# Reading side-chain swaps in a minibinder against PtsN

The target is the putative PTS IIA-like nitrogen-regulatory protein PtsN from Methylocella silvestris: MTPEQIIGRDGVLLIEKTADKHALLATLAHRLAERAGCDEPALLAAVLKREALGSTGIGDGVAIPHARLANVKNPVGVLAILSRPVDFQAIDDKPVDVAVLLALPETGAGAALEALSCLSRRLRQSGLRADLRRAVSSGAAYEILCADRKP

The starting design is a 72-residue minibinder: SESIAERAAKTGDFGEVFLFLFYAIDSEEYLEELKRIRRLYREAKRAGDEERLEEVRREAIRLLEEIERAQQ

The target site combines a hydrophobic surface (I58, I64, L104, L113, L116), nearby arginines (R68, R121, R124), a stretch from R50 to T56, and a loop from Q89 to D93. The binder meets it with three helices. Below, residues numbered under 50 are the binder's, and the rest are the target's.

All structures and binding effects here come from computer prediction, not experiment. Each trial alters the best design so far, called the reference, and is compared with it.

## Trial 1: Y23L and E28R

What happens with leucine at 23 and arginine at 28?

Result: The pair is predicted to be very harmful. Y23 lies against R68, L104 and the helix bearing L113. In a shifted pose, leucine meets T56, I58 and I64 instead, and D13 loses its salt bridge to R124. R28 keeps the L53 contact.

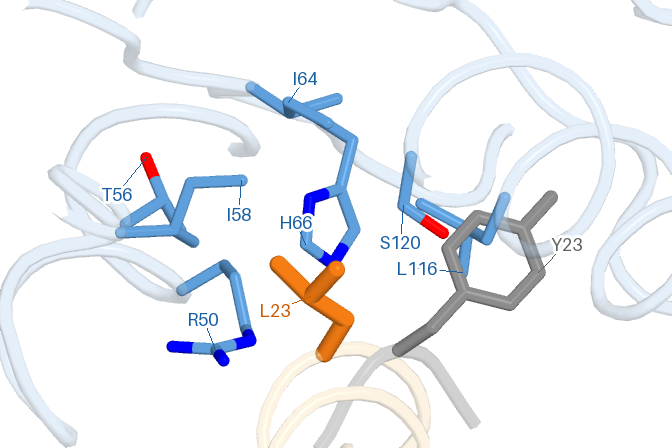
Y23L near target T56, I58 and I64, with the old binder overlaid on the new pose (old side chain gray, new orange, target blue). Only one of the repeated predictions is pictured each time, with dashes for its possible hydrogen bonds; some don't hold up in repeat predictions, and the text doesn't count them.

## Trial 2: F22H and Y23E

How do polar replacements for these helix 2 aromatics fare?

Result: Together they are predicted to be harmful. H22 adds hydrogen bonds to R50, G54 and H66 but leaves I58. E23 forms a salt bridge with R68 but gives up L104 and A109. The polar gains may not repay the lost packing.

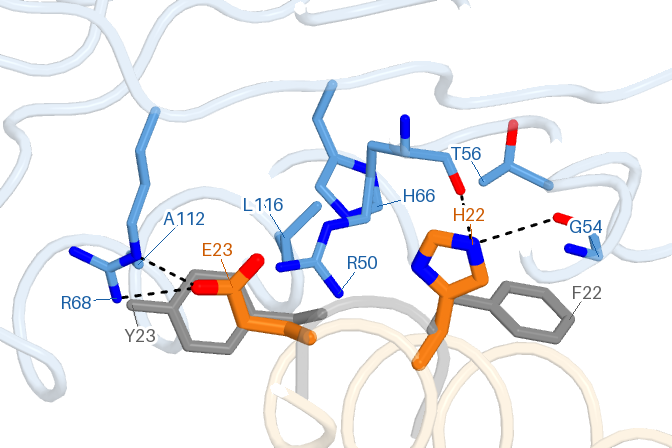
F22H and Y23E with target R50, G54, H66 and R68.

## Trial 3: F20V

What does valine do in place of F20?

Result: The prediction is a very harmful swap. Both residues touch L113, but elsewhere R7 leaves L113 and approaches the like-charged R121. Valine's branched side chain suits helices poorly and may unsettle helix 2.

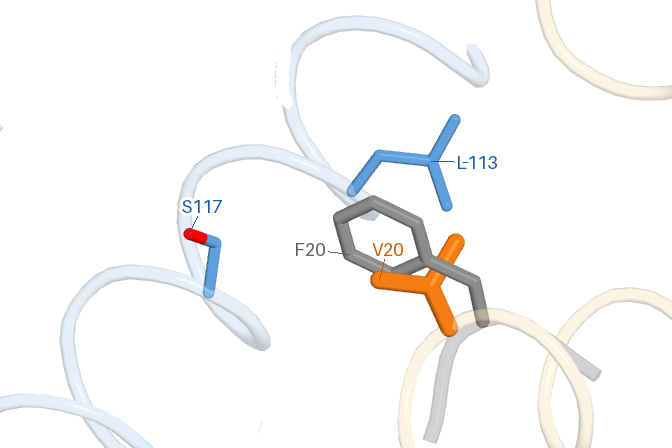
F20V beside target L113 and S117.

## Trial 4: F20A and R38E

What follows from trimming 20 and reversing the charge at 38?

Result: This is predicted to be harmful. Alanine hardly reaches L113. In helix 3, E38 still touches I91 but lacks arginine's hydrogen bond to the Q89 backbone. Either swap could be responsible.

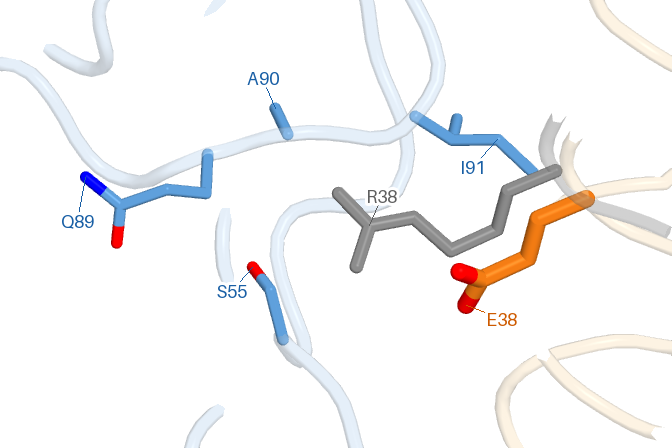
R38E with target Q89, A90 and I91.

## Trial 5: Y23F

What is the effect of removing the Y23 hydroxyl?

Result: Its removal is predicted to be harmful. Phenylalanine keeps the same packing partners and the backbone hydrogen bond to R68, so the contacts do not explain the drop.

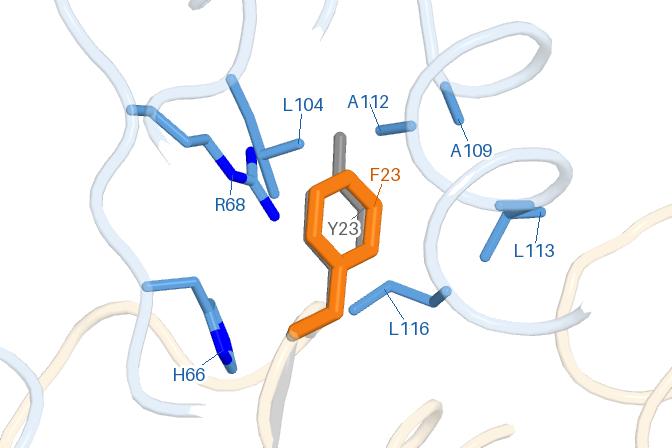
Y23F among target R68, L104, L113 and L116.

## Trial 6: I25M, E28P and R38V

How does this trio in the loop and helix 3 perform?

Result: It is predicted to be helpful, and all three swaps enter the reference. M25 and P28 still rest on L53, while V38 keeps I91 without the Q89 hydrogen bond. Uncharged side chains may suit these greasy partners, but no swap can be credited alone.

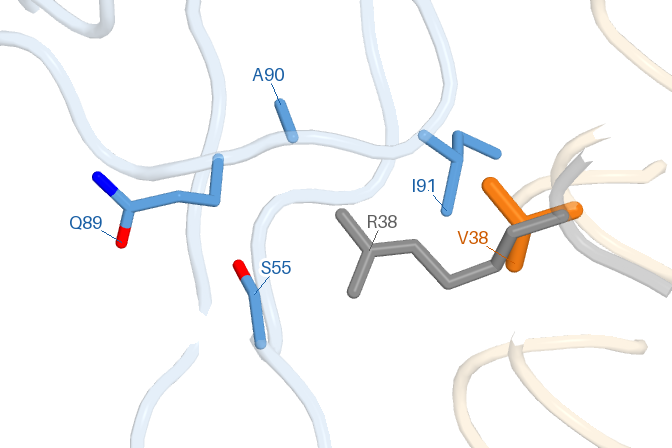
R38V with target Q89, A90 and I91.

## Trial 7: R7Q and E16Y

What if both charges give way to neutral residues?

Result: The combination is predicted to be very harmful. Q7 in helix 1 keeps L113. Y16 in helix 2 moves to S120 and R124, giving up glutamate's hydrogen bond to S117 and salt bridge to R121, plausibly the main cost.

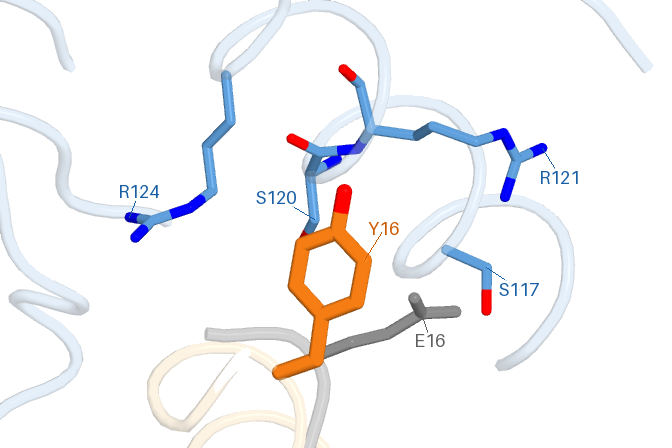
E16Y with target S117, S120, R121 and R124.

## Trial 8: R42G

What happens without a side chain at 42 in helix 3?

Result: Glycine is predicted to be very harmful. Arginine hydrogen-bonds to the A90 and I91 backbone and forms a salt bridge with D93. Glycine makes no lasting contact.

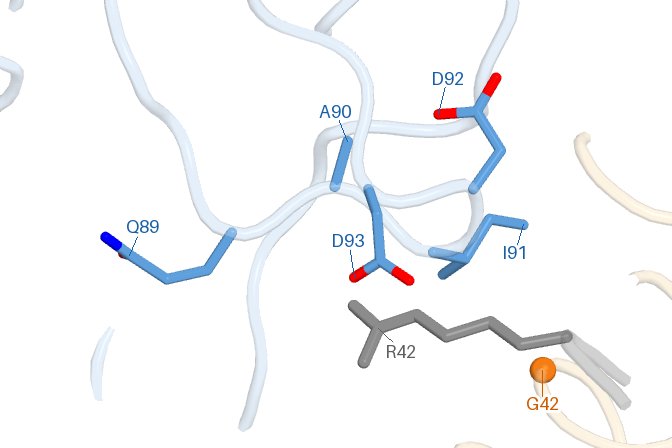
R42G beside target A90, I91 and D93.

## Trial 9: R7K, L19P and F20Y

How do these swaps in helices 1 and 2 fare?

Result: A very harmful effect is predicted. P19 loses leucine's hold on I58 and I64, and proline probably distorts the helix. K7 only grazes L113, Y20 keeps it, and E16 lets go of S117.

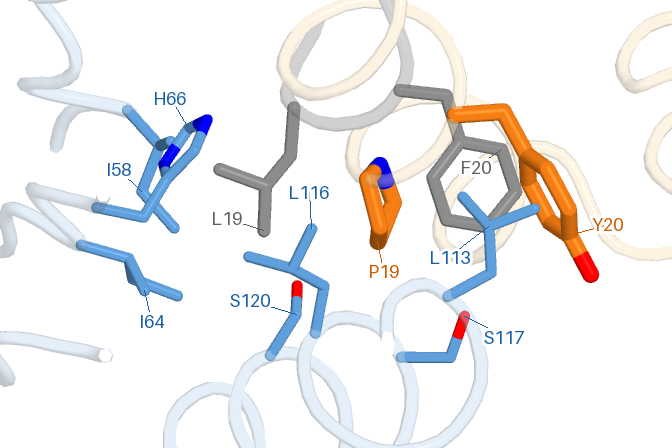
L19P and F20Y with target I58, I64, L113 and L116.

## Trial 10: Y23F

How does phenylalanine at 23 behave in the current reference?

Result: Here it is predicted to be very harmful. The ring keeps most partners but loses A109, and R42 drops its hydrogen bond to I91. Both backgrounds favor the hydroxyl, though its role is unclear.

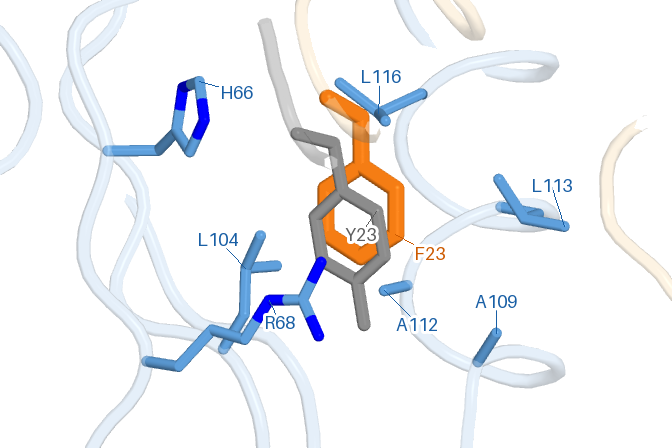
Y23F with target R68, L104, A109 and L116.

## Trial 11: R42I

What about a hydrophobic side chain at 42?

Result: Isoleucine is predicted to be very harmful. It merely brushes D92 and can replace neither arginine's backbone bonds nor its salt bridge to D93.

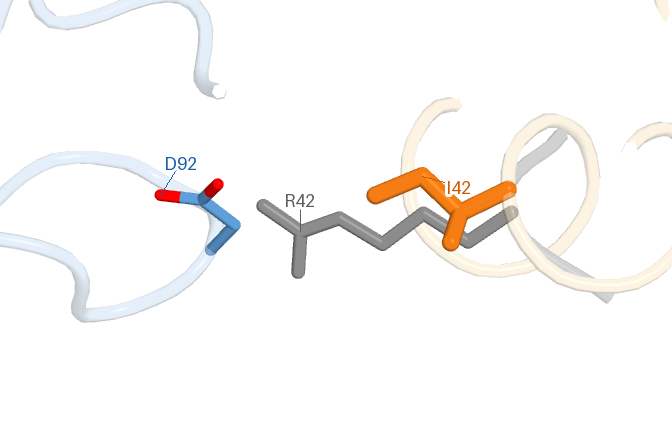
R42I near target D92, with the old binder overlaid on the new pose.

## Trial 12: R42K

How does lysine compare with arginine at 42?

Result: It is predicted to be harmless, with no clear gain, so R42 stays. Lysine loses the backbone hydrogen bonds but keeps I91 packing and the D93 salt bridge, suggesting that charge matters more.

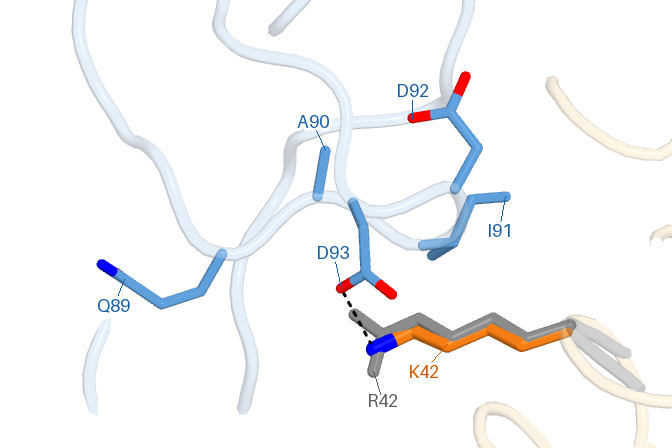
R42K with target A90, I91 and D93.

## Trial 13: E16F, Y23N and R42E

What comes of changing these three positions at once?

Result: The set is predicted to be very harmful. No reliable binding arrangement emerges, so new contacts cannot be read. The swaps remove the partners of R121 and D93 as well as the ring against L104.

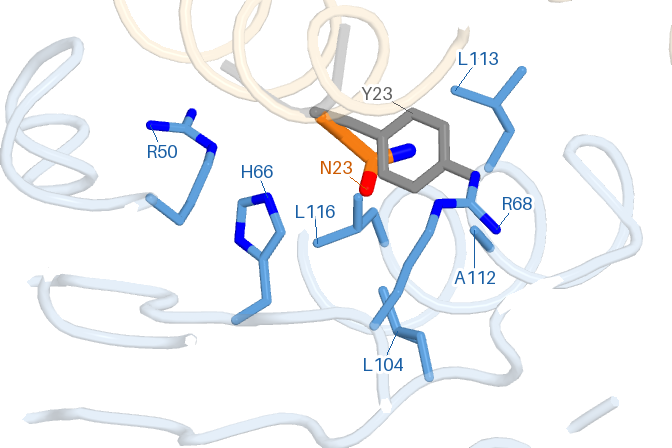
Y23N with target R68, L104 and L116.

## Trial 14: F22A

What does alanine do in place of the ring at 22?

Result: The swap is predicted to be helpful and joins the reference. A22 keeps the backbone hydrogen bond to R50 while shedding S55, T56 and I58, and F14 gains contact with I91. The ring may have crowded this spot.

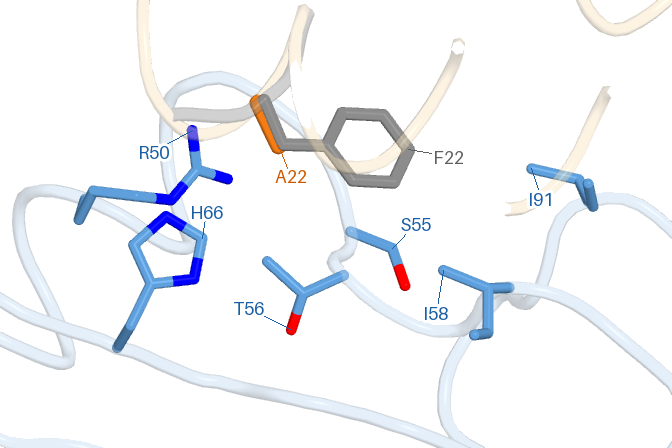
F22A with target R50, S55, T56 and I58.

## Trial 15: R42Y

How does tyrosine fare at 42?

Result: The prediction marks it as very harmful. Tyrosine hydrogen-bonds to the backbone of Q89, A90 and I91, but the D93 salt bridge disappears. Backbone bonds apparently cannot stand in for the positive charge.

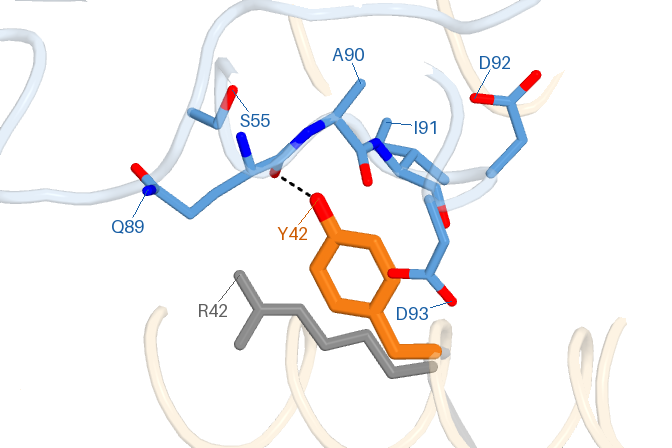
R42Y with target Q89, A90, I91 and D93, the old binder overlaid on the new pose.

## Trial 16: F20V and A24P

What follows from valine and proline in helix 2?

Result: They are predicted to be very harmful. V20 still touches L113, but P24 loses alanine's faint contact with R68. The pose moves and Y23's backbone bond to R68 breaks, perhaps because both residues strain the helix.

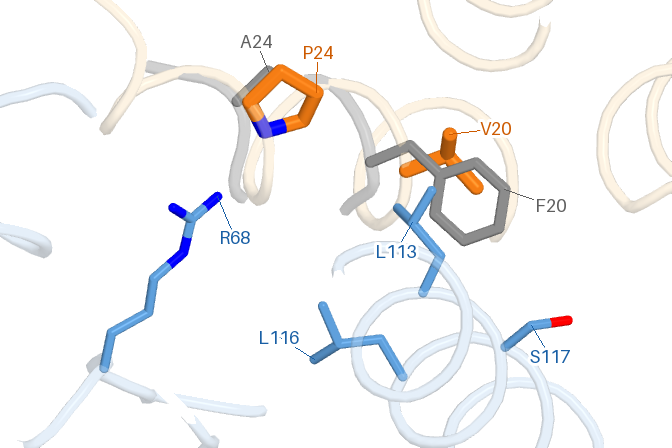
F20V and A24P with target R68 and L113.

## Trial 17: F20L and L34R

What do leucine at 20 and arginine at 34 bring?

Result: The pair is predicted to be helpful and is carried forward. In helix 3, L34 only skims L53 and G54, whereas arginine presses on G54 and hydrogen-bonds to the S55 backbone. L20 touches L113 more lightly than phenylalanine. The new bond may drive the gain, but neither swap is tested alone.

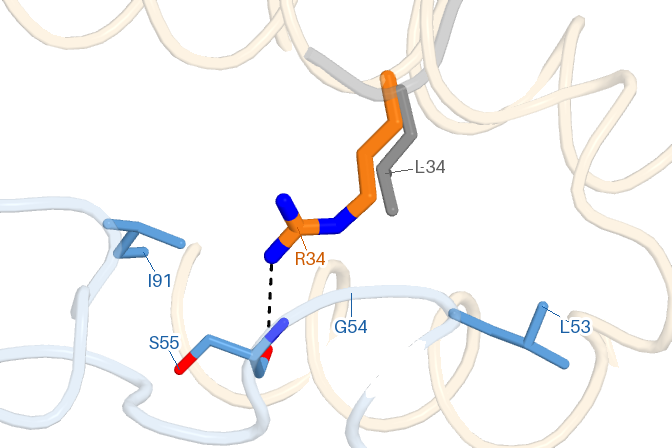
L34R with target L53, G54 and S55.

## Trial 18: A22H, Y23L and D26N

How do these swaps around the end of helix 2 perform?

Result: Their joint effect is predicted to be harmful. H22 adds hydrogen bonds to R50, G54 and H66, but L23 retains only A112 and L116. N26, like aspartate, scarcely touches the target. Losing tyrosine's broad packing likely outweighs the additions.

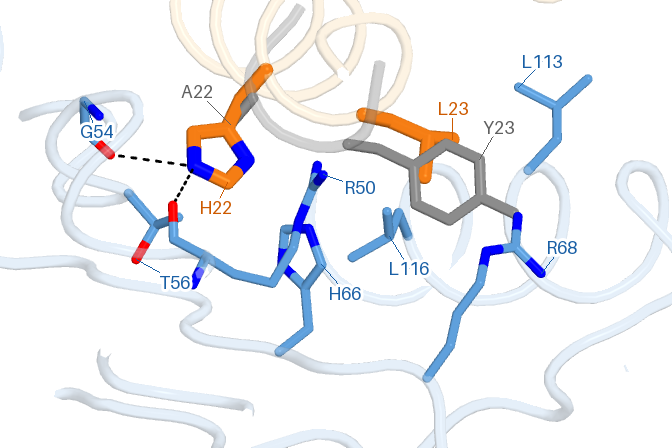
A22H and Y23L with target R50, H66, R68 and L116.

## Trial 19: I4F

What does a ring at position 4 in helix 1 change?

Result: It is predicted to be harmless but no better, so I4 remains. Phenylalanine extends the L113 contact to A109 and A112, while Y23 loses L113, a possible trade-off.

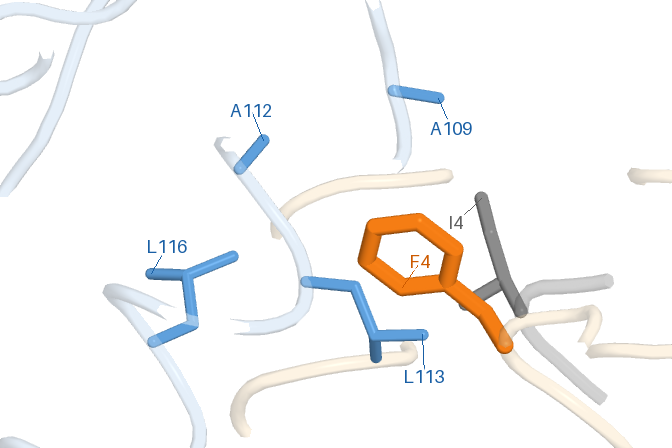
I4F with target A109, A112 and L113.

## The final design

The best design comes from trial 17. It carries F20L, F22A, I25M, E28P, L34R and R38V, and is predicted to bind far better than the start, with a confidently modelled interface.

Its sequence is: SESIAERAAKTGDFGEVFLLLAYAMDSPEYLEERKRIVRLYREAKRAGDEERLEEVRREAIRLLEEIERAQQ

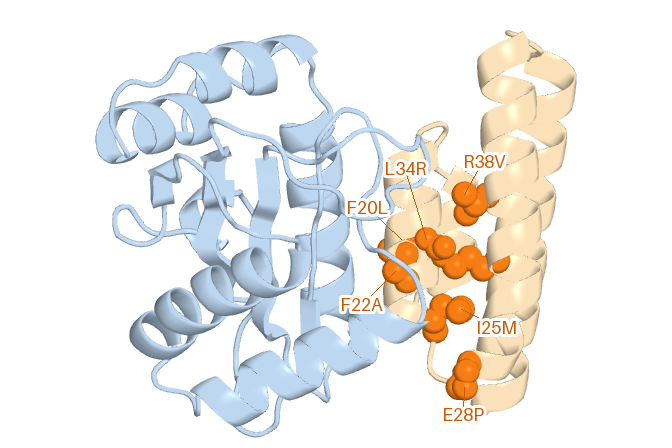
The final complex, with the target pale blue, the binder pale orange and changed side chains as orange spheres.

## What this target wants

The predictions favor tyrosine at 23, spread across R68, L104 and L116, and a long, positive side chain at 42 to pair with D93. They also appear to favor leucine at 19 against I58 and I64, and glutamate at 16 facing S117 and R121, although these are only changed alongside other swaps.

Around that core, alanine beats phenylalanine at 22. Nonpolar residues at 25, 28 and 38 against L53 and I91 are favored as a group, as is leucine at 20 with arginine at 34 reaching the S55 backbone. Position 4 accepts isoleucine or phenylalanine.

The predictions argue against replacing Y23, even with phenylalanine, removing the positive charge at 42, or placing valine at 20. Proline within helix 2 also looks risky, and extra hydrogen bonds alone do not ensure better predicted binding.